# Fitting a minibinder to a bacterial DUF2750 protein

The surface our binder covers is a stretch of beta sheet and its neighbouring loops on a bacterial DUF2750 domain-containing protein. The 94-residue binder lays its third strand along the sheet's edge and its first helix across the face. Every structure and binding effect here is inferred by computation, not observed.

The target: MAEIYITEEQRAKCRKVADAFAELYELTDVMVADAGRFGFVRLQWFSEGEGFDSAMAFSDSAELFEELWRIWYEHEVLTPVLGTPLAELDYDEIFQTLSKDRQEDILKKKAYFAALCDGGDI

The starting binder: GSSRLTIVVEVEGENEIRITIVREDDDGKRYRFELIIHGPDVEGLSPEDILELALEVLEVALERNPDNEGLIDMFEELEELFEQGDYDAFRFIR

Each mutant is built on the best design so far, the incumbent, and compared with it. All mutations are in the binder.

## 1. L53K and L58F

What's the predicted binding outcome of L53K with L58F? A reduction. In the incumbent, these helix leucines rest on target F38 and F52, respectively, but the mutant finds no reliable docking position. Putting a charge against an aromatic ring may be costly, though the extra bulk at 58 could also contribute.

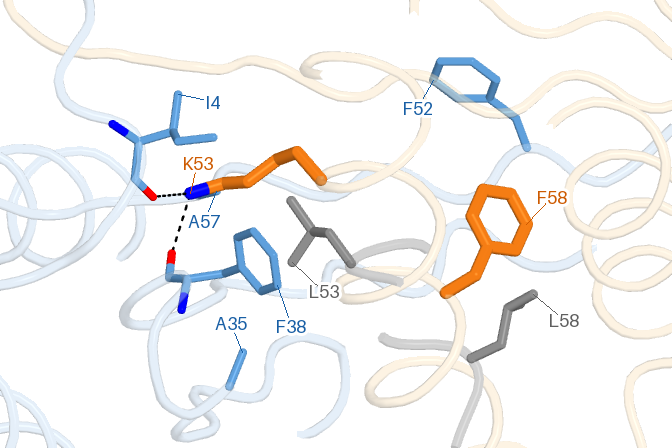
L53K and L58F near target F38 and F52, with old side chains gray, new ones orange and target residues blue. In every panel, a dashed line is a polar contact in that particular model; the text counts only contacts that most of the models share.

## 2. I36E and G70N

Are I36E and G70N likely to hurt the interaction? No, they should actually help. On the third strand, E36 keeps the isoleucine's backbone hydrogen bonds to target A55 and A57 and its packing on M56. Position 70, in the second helix, makes no lasting contact before or after. The contacts leave the gain unexplained, and both mutations join the incumbent.

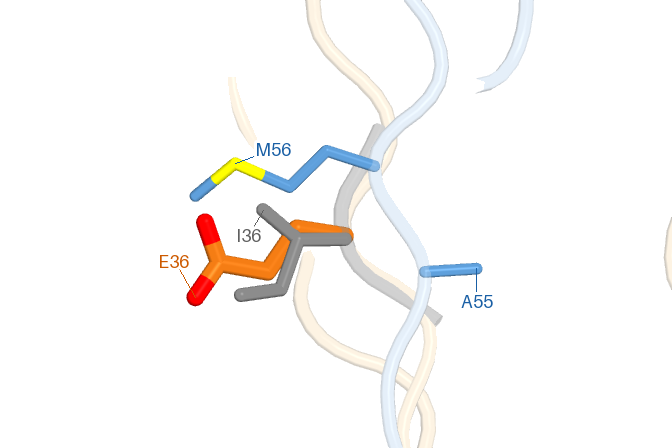
I36E beside target A55 and M56.

## 3. E34D

How does E34D alter the modelled interaction? It leaves it essentially unaltered. E34 pairs with target D53 and A55 through its backbone, and the shorter aspartate keeps only the A55 link here. Side-chain length probably matters little where the main chain does the work. The incumbent stays.

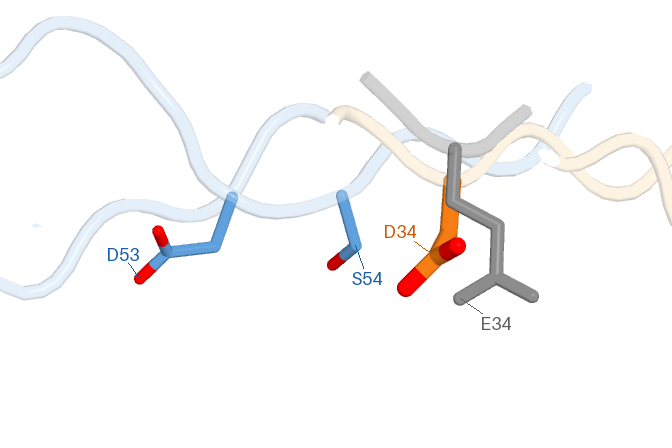
E34D beside target D53 and S54.

## 4. D49E

What does D49E do to predicted binding? It reduces it. In the first helix, D49 forms a salt bridge with target R37, despite sitting near the like-charged target E3. Glutamate loses that bridge and lies against target F38 instead. The charge is unchanged, so the extra carbon seems to misplace it.

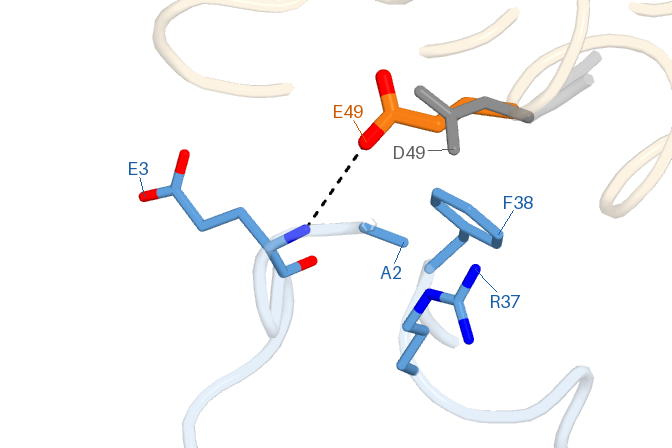
D49E among target E3, R37 and F38.

## 5. I37L and L71V

Would I37L with L71V be expected to weaken binding? No, it should strengthen it. Strand residue 37 goes from grazing target A57 to packing against it, while 71, in the second helix, withdraws from target F52 and just brushes G51.

Nearby, binder Y31 now meets target G51 and hydrogen bonds to the F52 backbone, and binder F33 reaches target D53. The smaller valine may let the strand settle closer, but neither mutation is tested alone. Both are carried forward.

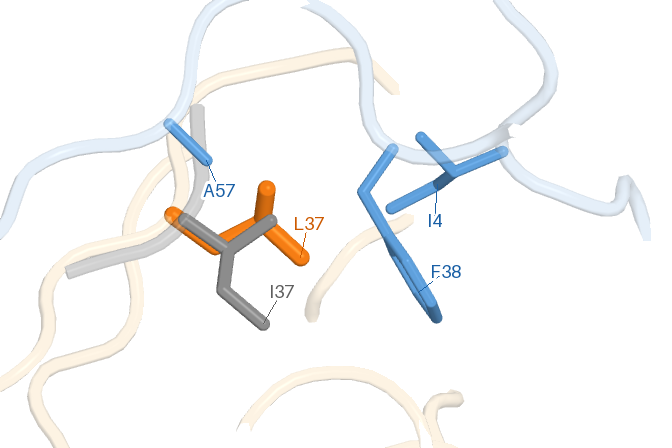
I37L near target F38 and A57.

## 6. L35F and V60L

How do L35F and V60L change the predicted interaction? They diminish it. Strand residue 35 adds target F52 to its contact with A55, while helix residue 60 keeps target M31, A33 and L43 but loses V41. Binder H38 gains backbone pairing with target S59, yet the recent Y31 and F33 contacts vanish. Two larger side chains may be crowding the interface.

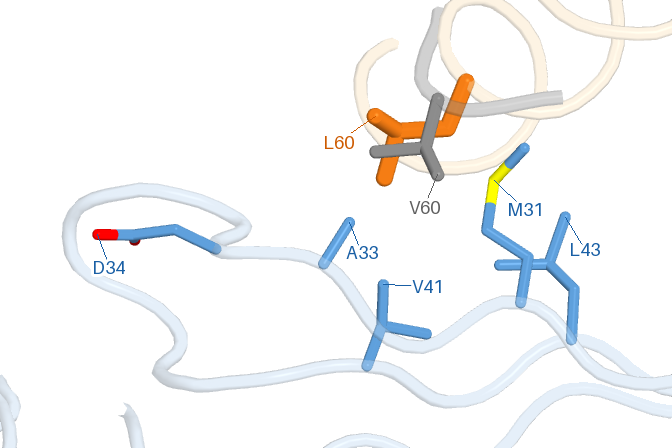
V60L facing target M31, A33, V41 and L43.

## 7. E56K

What's the computed outcome of E56K? No meaningful shift. Helix residue E56 only skims target A35 and G36, and lysine leans on A35. Elsewhere, the binder loses its packing on target I4 and the salt bridge from R64 to target E48, while binder L45 picks up target Y5. Tolerating a charge reversal suggests that 56 is peripheral. We keep the incumbent.

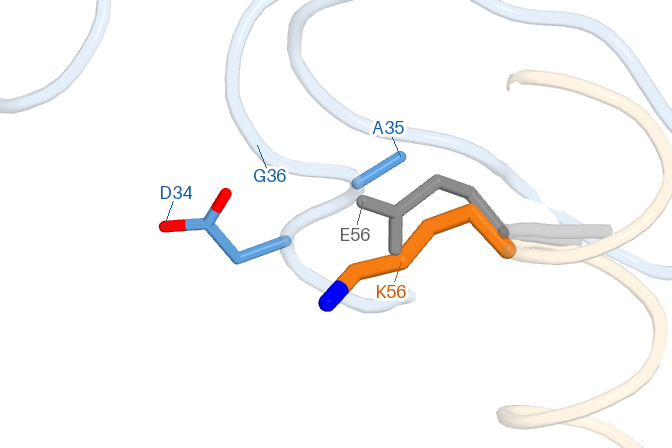
E56K beside target A35 and G36.

## 8. R64L

Is R64L likely to hurt the interaction? Yes, and badly. This helix arginine packs on target M31 and W45, hydrogen bonds to the T28 backbone and forms a salt bridge with E48. Leucine touches M31 and F52 but can make neither polar link, and binder V57 also loses target L43. The site appears to suit a long side chain with a polar tip.

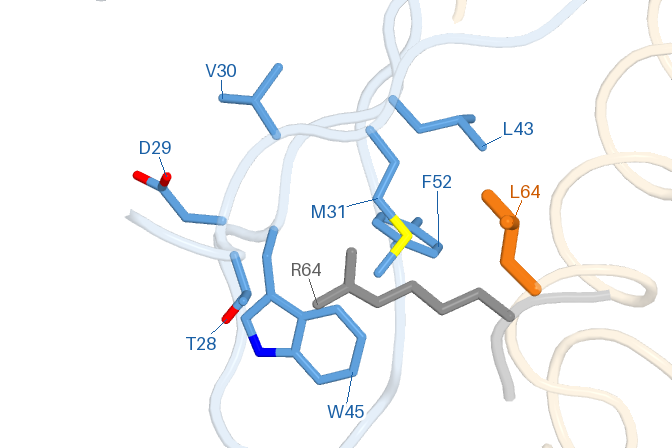
R64L among target T28, M31, W45 and F52.

## 9. L45E

How does L45E affect the modelled interaction? It weakens it. Loop residue 45 touches target I4 either way, but a carboxylate is probably a poorer partner for isoleucine, especially with the acidic target E3 next door. Binder L37 also loses target A57, while binder N70 gains target E50.

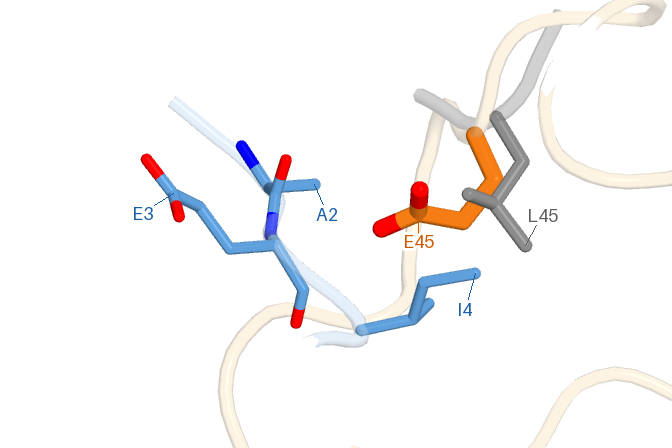
L45E beside target E3 and I4.

## 10. V57W and N68P

What's the predicted result of V57W with N68P? A large reduction. Helix residue V57 nestles among target V41, L43 and F52, and loop residue N68 hydrogen bonds to the target G49 backbone. The mutant cannot be placed on the target with confidence. Tryptophan plausibly overfills the valine's space, and proline may distort the loop, but their effects can't be separated.

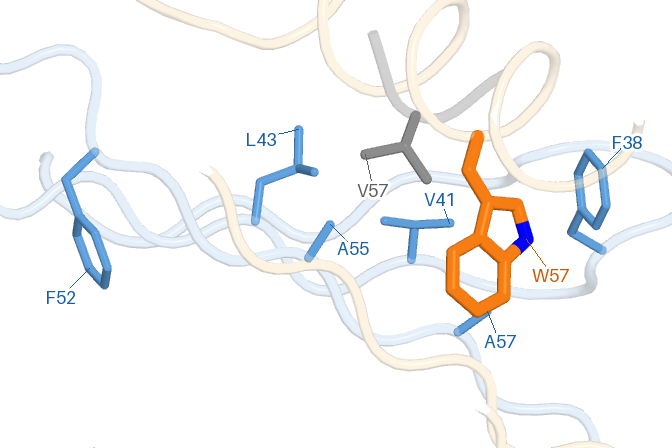
V57W facing target V41, L43 and F52.

## 11. E36D and D41L

Should we expect E36D with D41L to harm binding? Yes, severely. D36 preserves the backbone bonds to target A55 and A57 and the packing on M56. In the loop, residue 41 moves from target A2 to Y5. Such modest contact changes don't account for the drop. Aspartate's poor fit to beta strands is one possibility, although position 34 tolerates it.

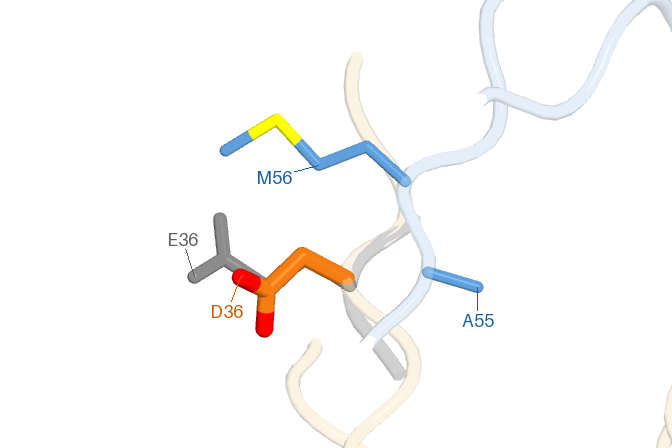
E36D beside target A55 and M56.

## 12. A61Y

How does A61Y alter the predicted interaction? It enhances it. Alanine at this helix position reaches only target F52, whereas tyrosine spans L43, W45, G51 and F52. Its ring seems to fill spare room on a hydrophobic, aromatic patch. That apparently outweighs binder V60 losing target M31 and L43, and binder V42 losing target I4. This mutant becomes the incumbent.

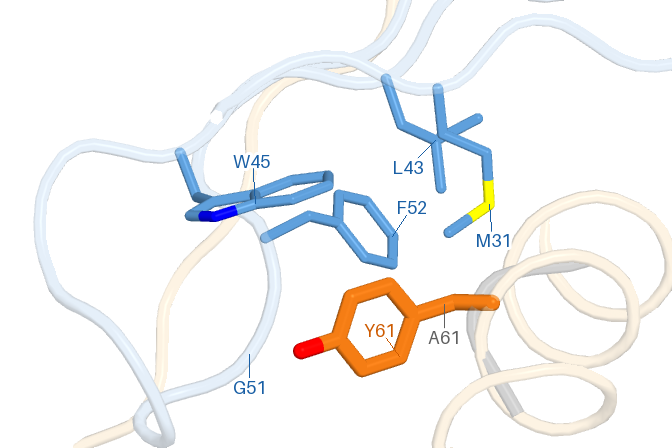
A61Y among target L43, W45, G51 and F52.

## 13. V60H and V71Y

What's the modelled binding outcome of V60H with V71Y? A steep reduction. H60 retains target A33 and adds a hydrogen bond to the D34 backbone, and Y71 reaches target F52 where valine only brushed G51. However, binder Y31 loses its links to target G51 and F52, and binder F33 loses target D53. Those contacts first appeared as 71 shrank, so bulk there is a suspect, though H60 may share the blame.

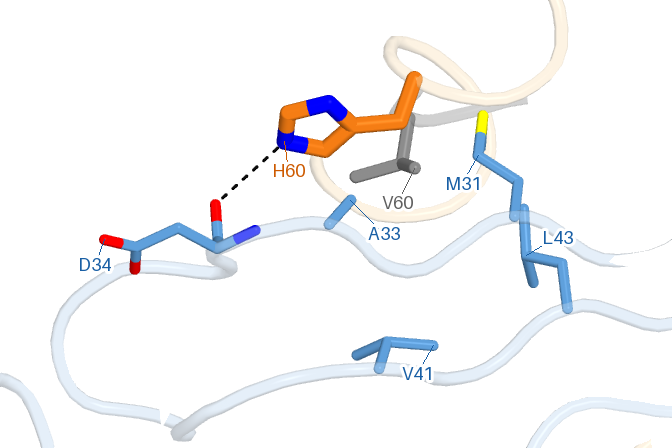
V60H near target A33 and D34.

## 14. E34D and N68V

Are E34D and N68V likely to hurt? No, the interaction probably stays the same. This time D34 holds both backbone links, to target D53 and A55. V68 gives up the hydrogen bond to target G49 and packs against G49 and E50, apparently an even trade. Neither mutation is kept.

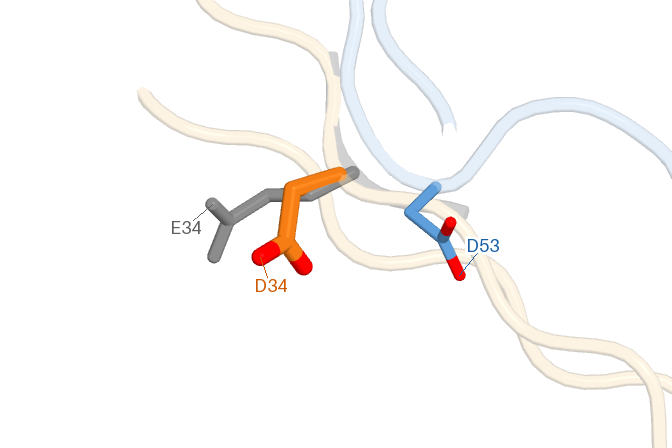
E34D next to target D53.

## 15. E56K and N68V

How do E56K and N68V shift the computed interaction? They leave it much as it was. K56 again rests on target A35, V68 again swaps its hydrogen bond for packing on target G49 and E50, and binder V42 regains target I4. Both positions seem to have some latitude, and the incumbent stands.

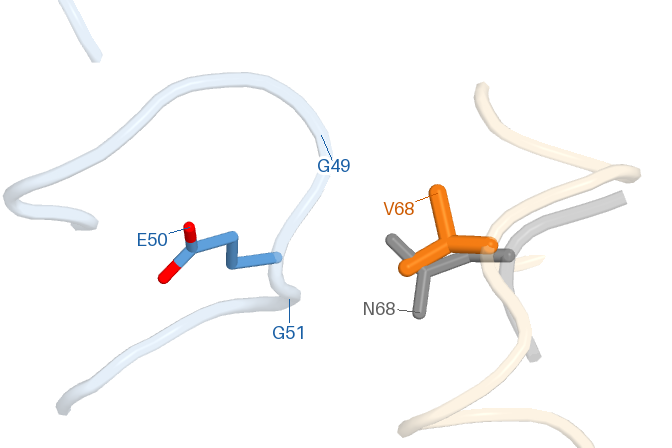
N68V beside target G49, E50 and G51.

## 16. F33V and L35M

What's the predicted outcome of F33V with L35M? No real change. On the strand, V33 keeps target F52 but loses D53, and residue 35 moves from target A55 to F52. Binder L37, H38 and V60 gain target F38, F58 and L43, respectively. The hydrophobic packing seems to redistribute without net benefit, so the incumbent remains.

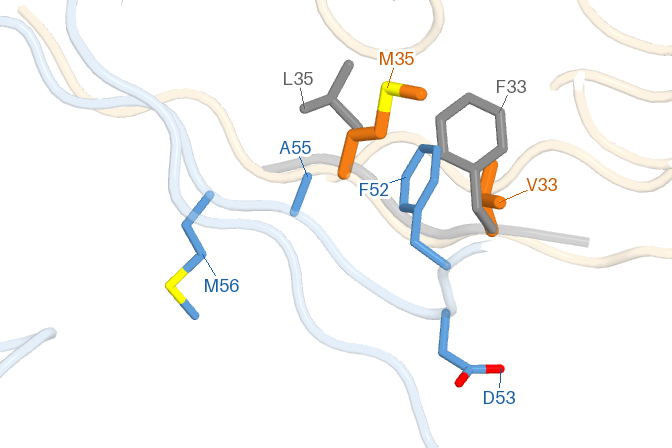
F33V and L35M near target F52, D53 and A55.

## 17. H38L and L58F

Would H38L with L58F be expected to hurt binding? Yes, it likely does. Strand residue 38 keeps target M56 and adds packing on target F58 and backbone pairing with A57. Helix residue 58 still touches target F52. But binder Y31 again loses target G51 and F52, and binder F33 loses target D53. Both mutants carrying L58F fare worse, hinting at crowding near target F52, though it is never tested alone.

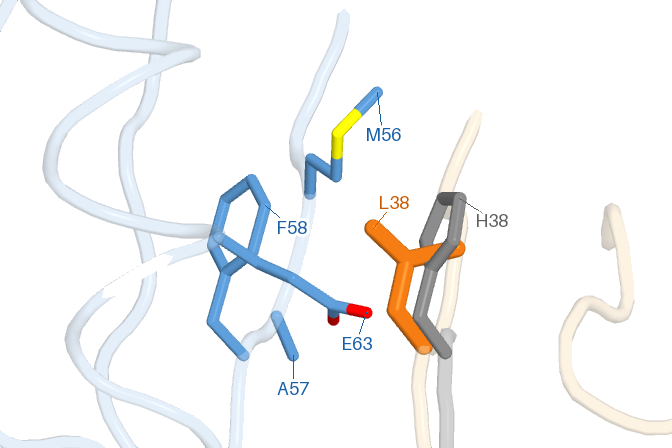
H38L near target M56, A57 and F58.

## 18. Y61L and N68S

How do Y61L and N68S alter the predicted interaction? They diminish it sharply. L61 holds target L43 and W45 but loses G51 and F52, and S68 makes no stable contact in place of the G49 hydrogen bond. Binder Y31, F33 and V57 all lose links to target F52, with Y31 shifting to target D53. Since valine at 68 also drops that hydrogen bond at no clear cost, the missing ring is the likelier cause, though serine may contribute.

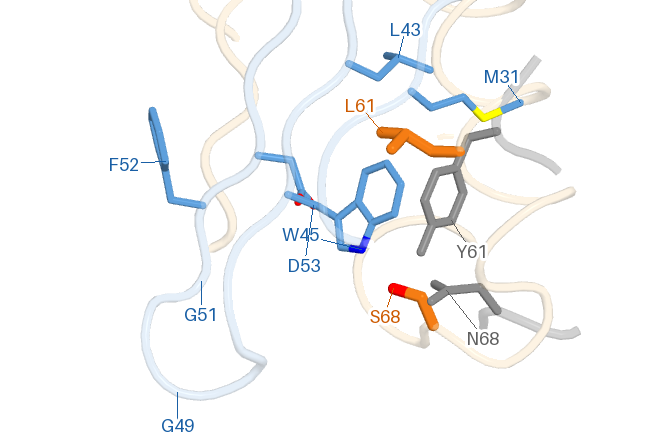
Y61L and N68S near target L43, W45, G49, G51 and F52.

## What this target wants

The best design is mutant 12, which carries I36E, I37L, A61Y, G70N and L71V. It is predicted to bind far better than the start, with a confidently modelled interface.

Its sequence: GSSRLTIVVEVEGENEIRITIVREDDDGKRYRFELELHGPDVEGLSPEDILELALEVLEVYLERNPDNENVIDMFEELEELFEQGDYDAFRFIR

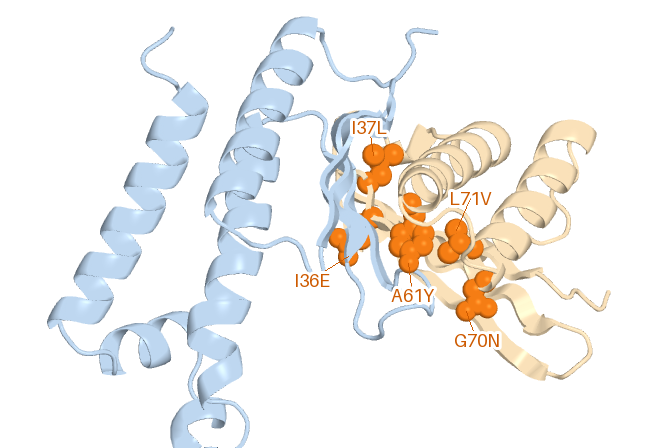
The final complex, with the target pale blue, the binder pale orange and the mutated side chains as orange spheres.

The predictions favor a binder strand that pairs with target D53, A55 and A57 through the backbone at positions 34 and 36. Either acid serves at 34, while the best design has glutamate at 36 and leucine at 37.

Target F52 is the hub of the side-chain packing, met by binder Y31, F33, V57, L58 and Y61. The models favor an aromatic ring at 61 and compact hydrophobic residues at 57, 58, 60 and 71, although the evidence for those four comes from paired mutations. Binder L53 covers target F38, and L45 covers target I4. At the rim, the models prefer a short acid at 49 for target R37 and arginine at 64 near target M31. Position 56 accepts either charge, and 68 accepts asparagine or valine.

The predictions argue against charges on the hydrophobic contacts at 45 and perhaps 53, a longer acid at 49, leucine at 64, the pairing of E36D with D41L, and bulk that displaces binder Y31 from the target's G51 and F52.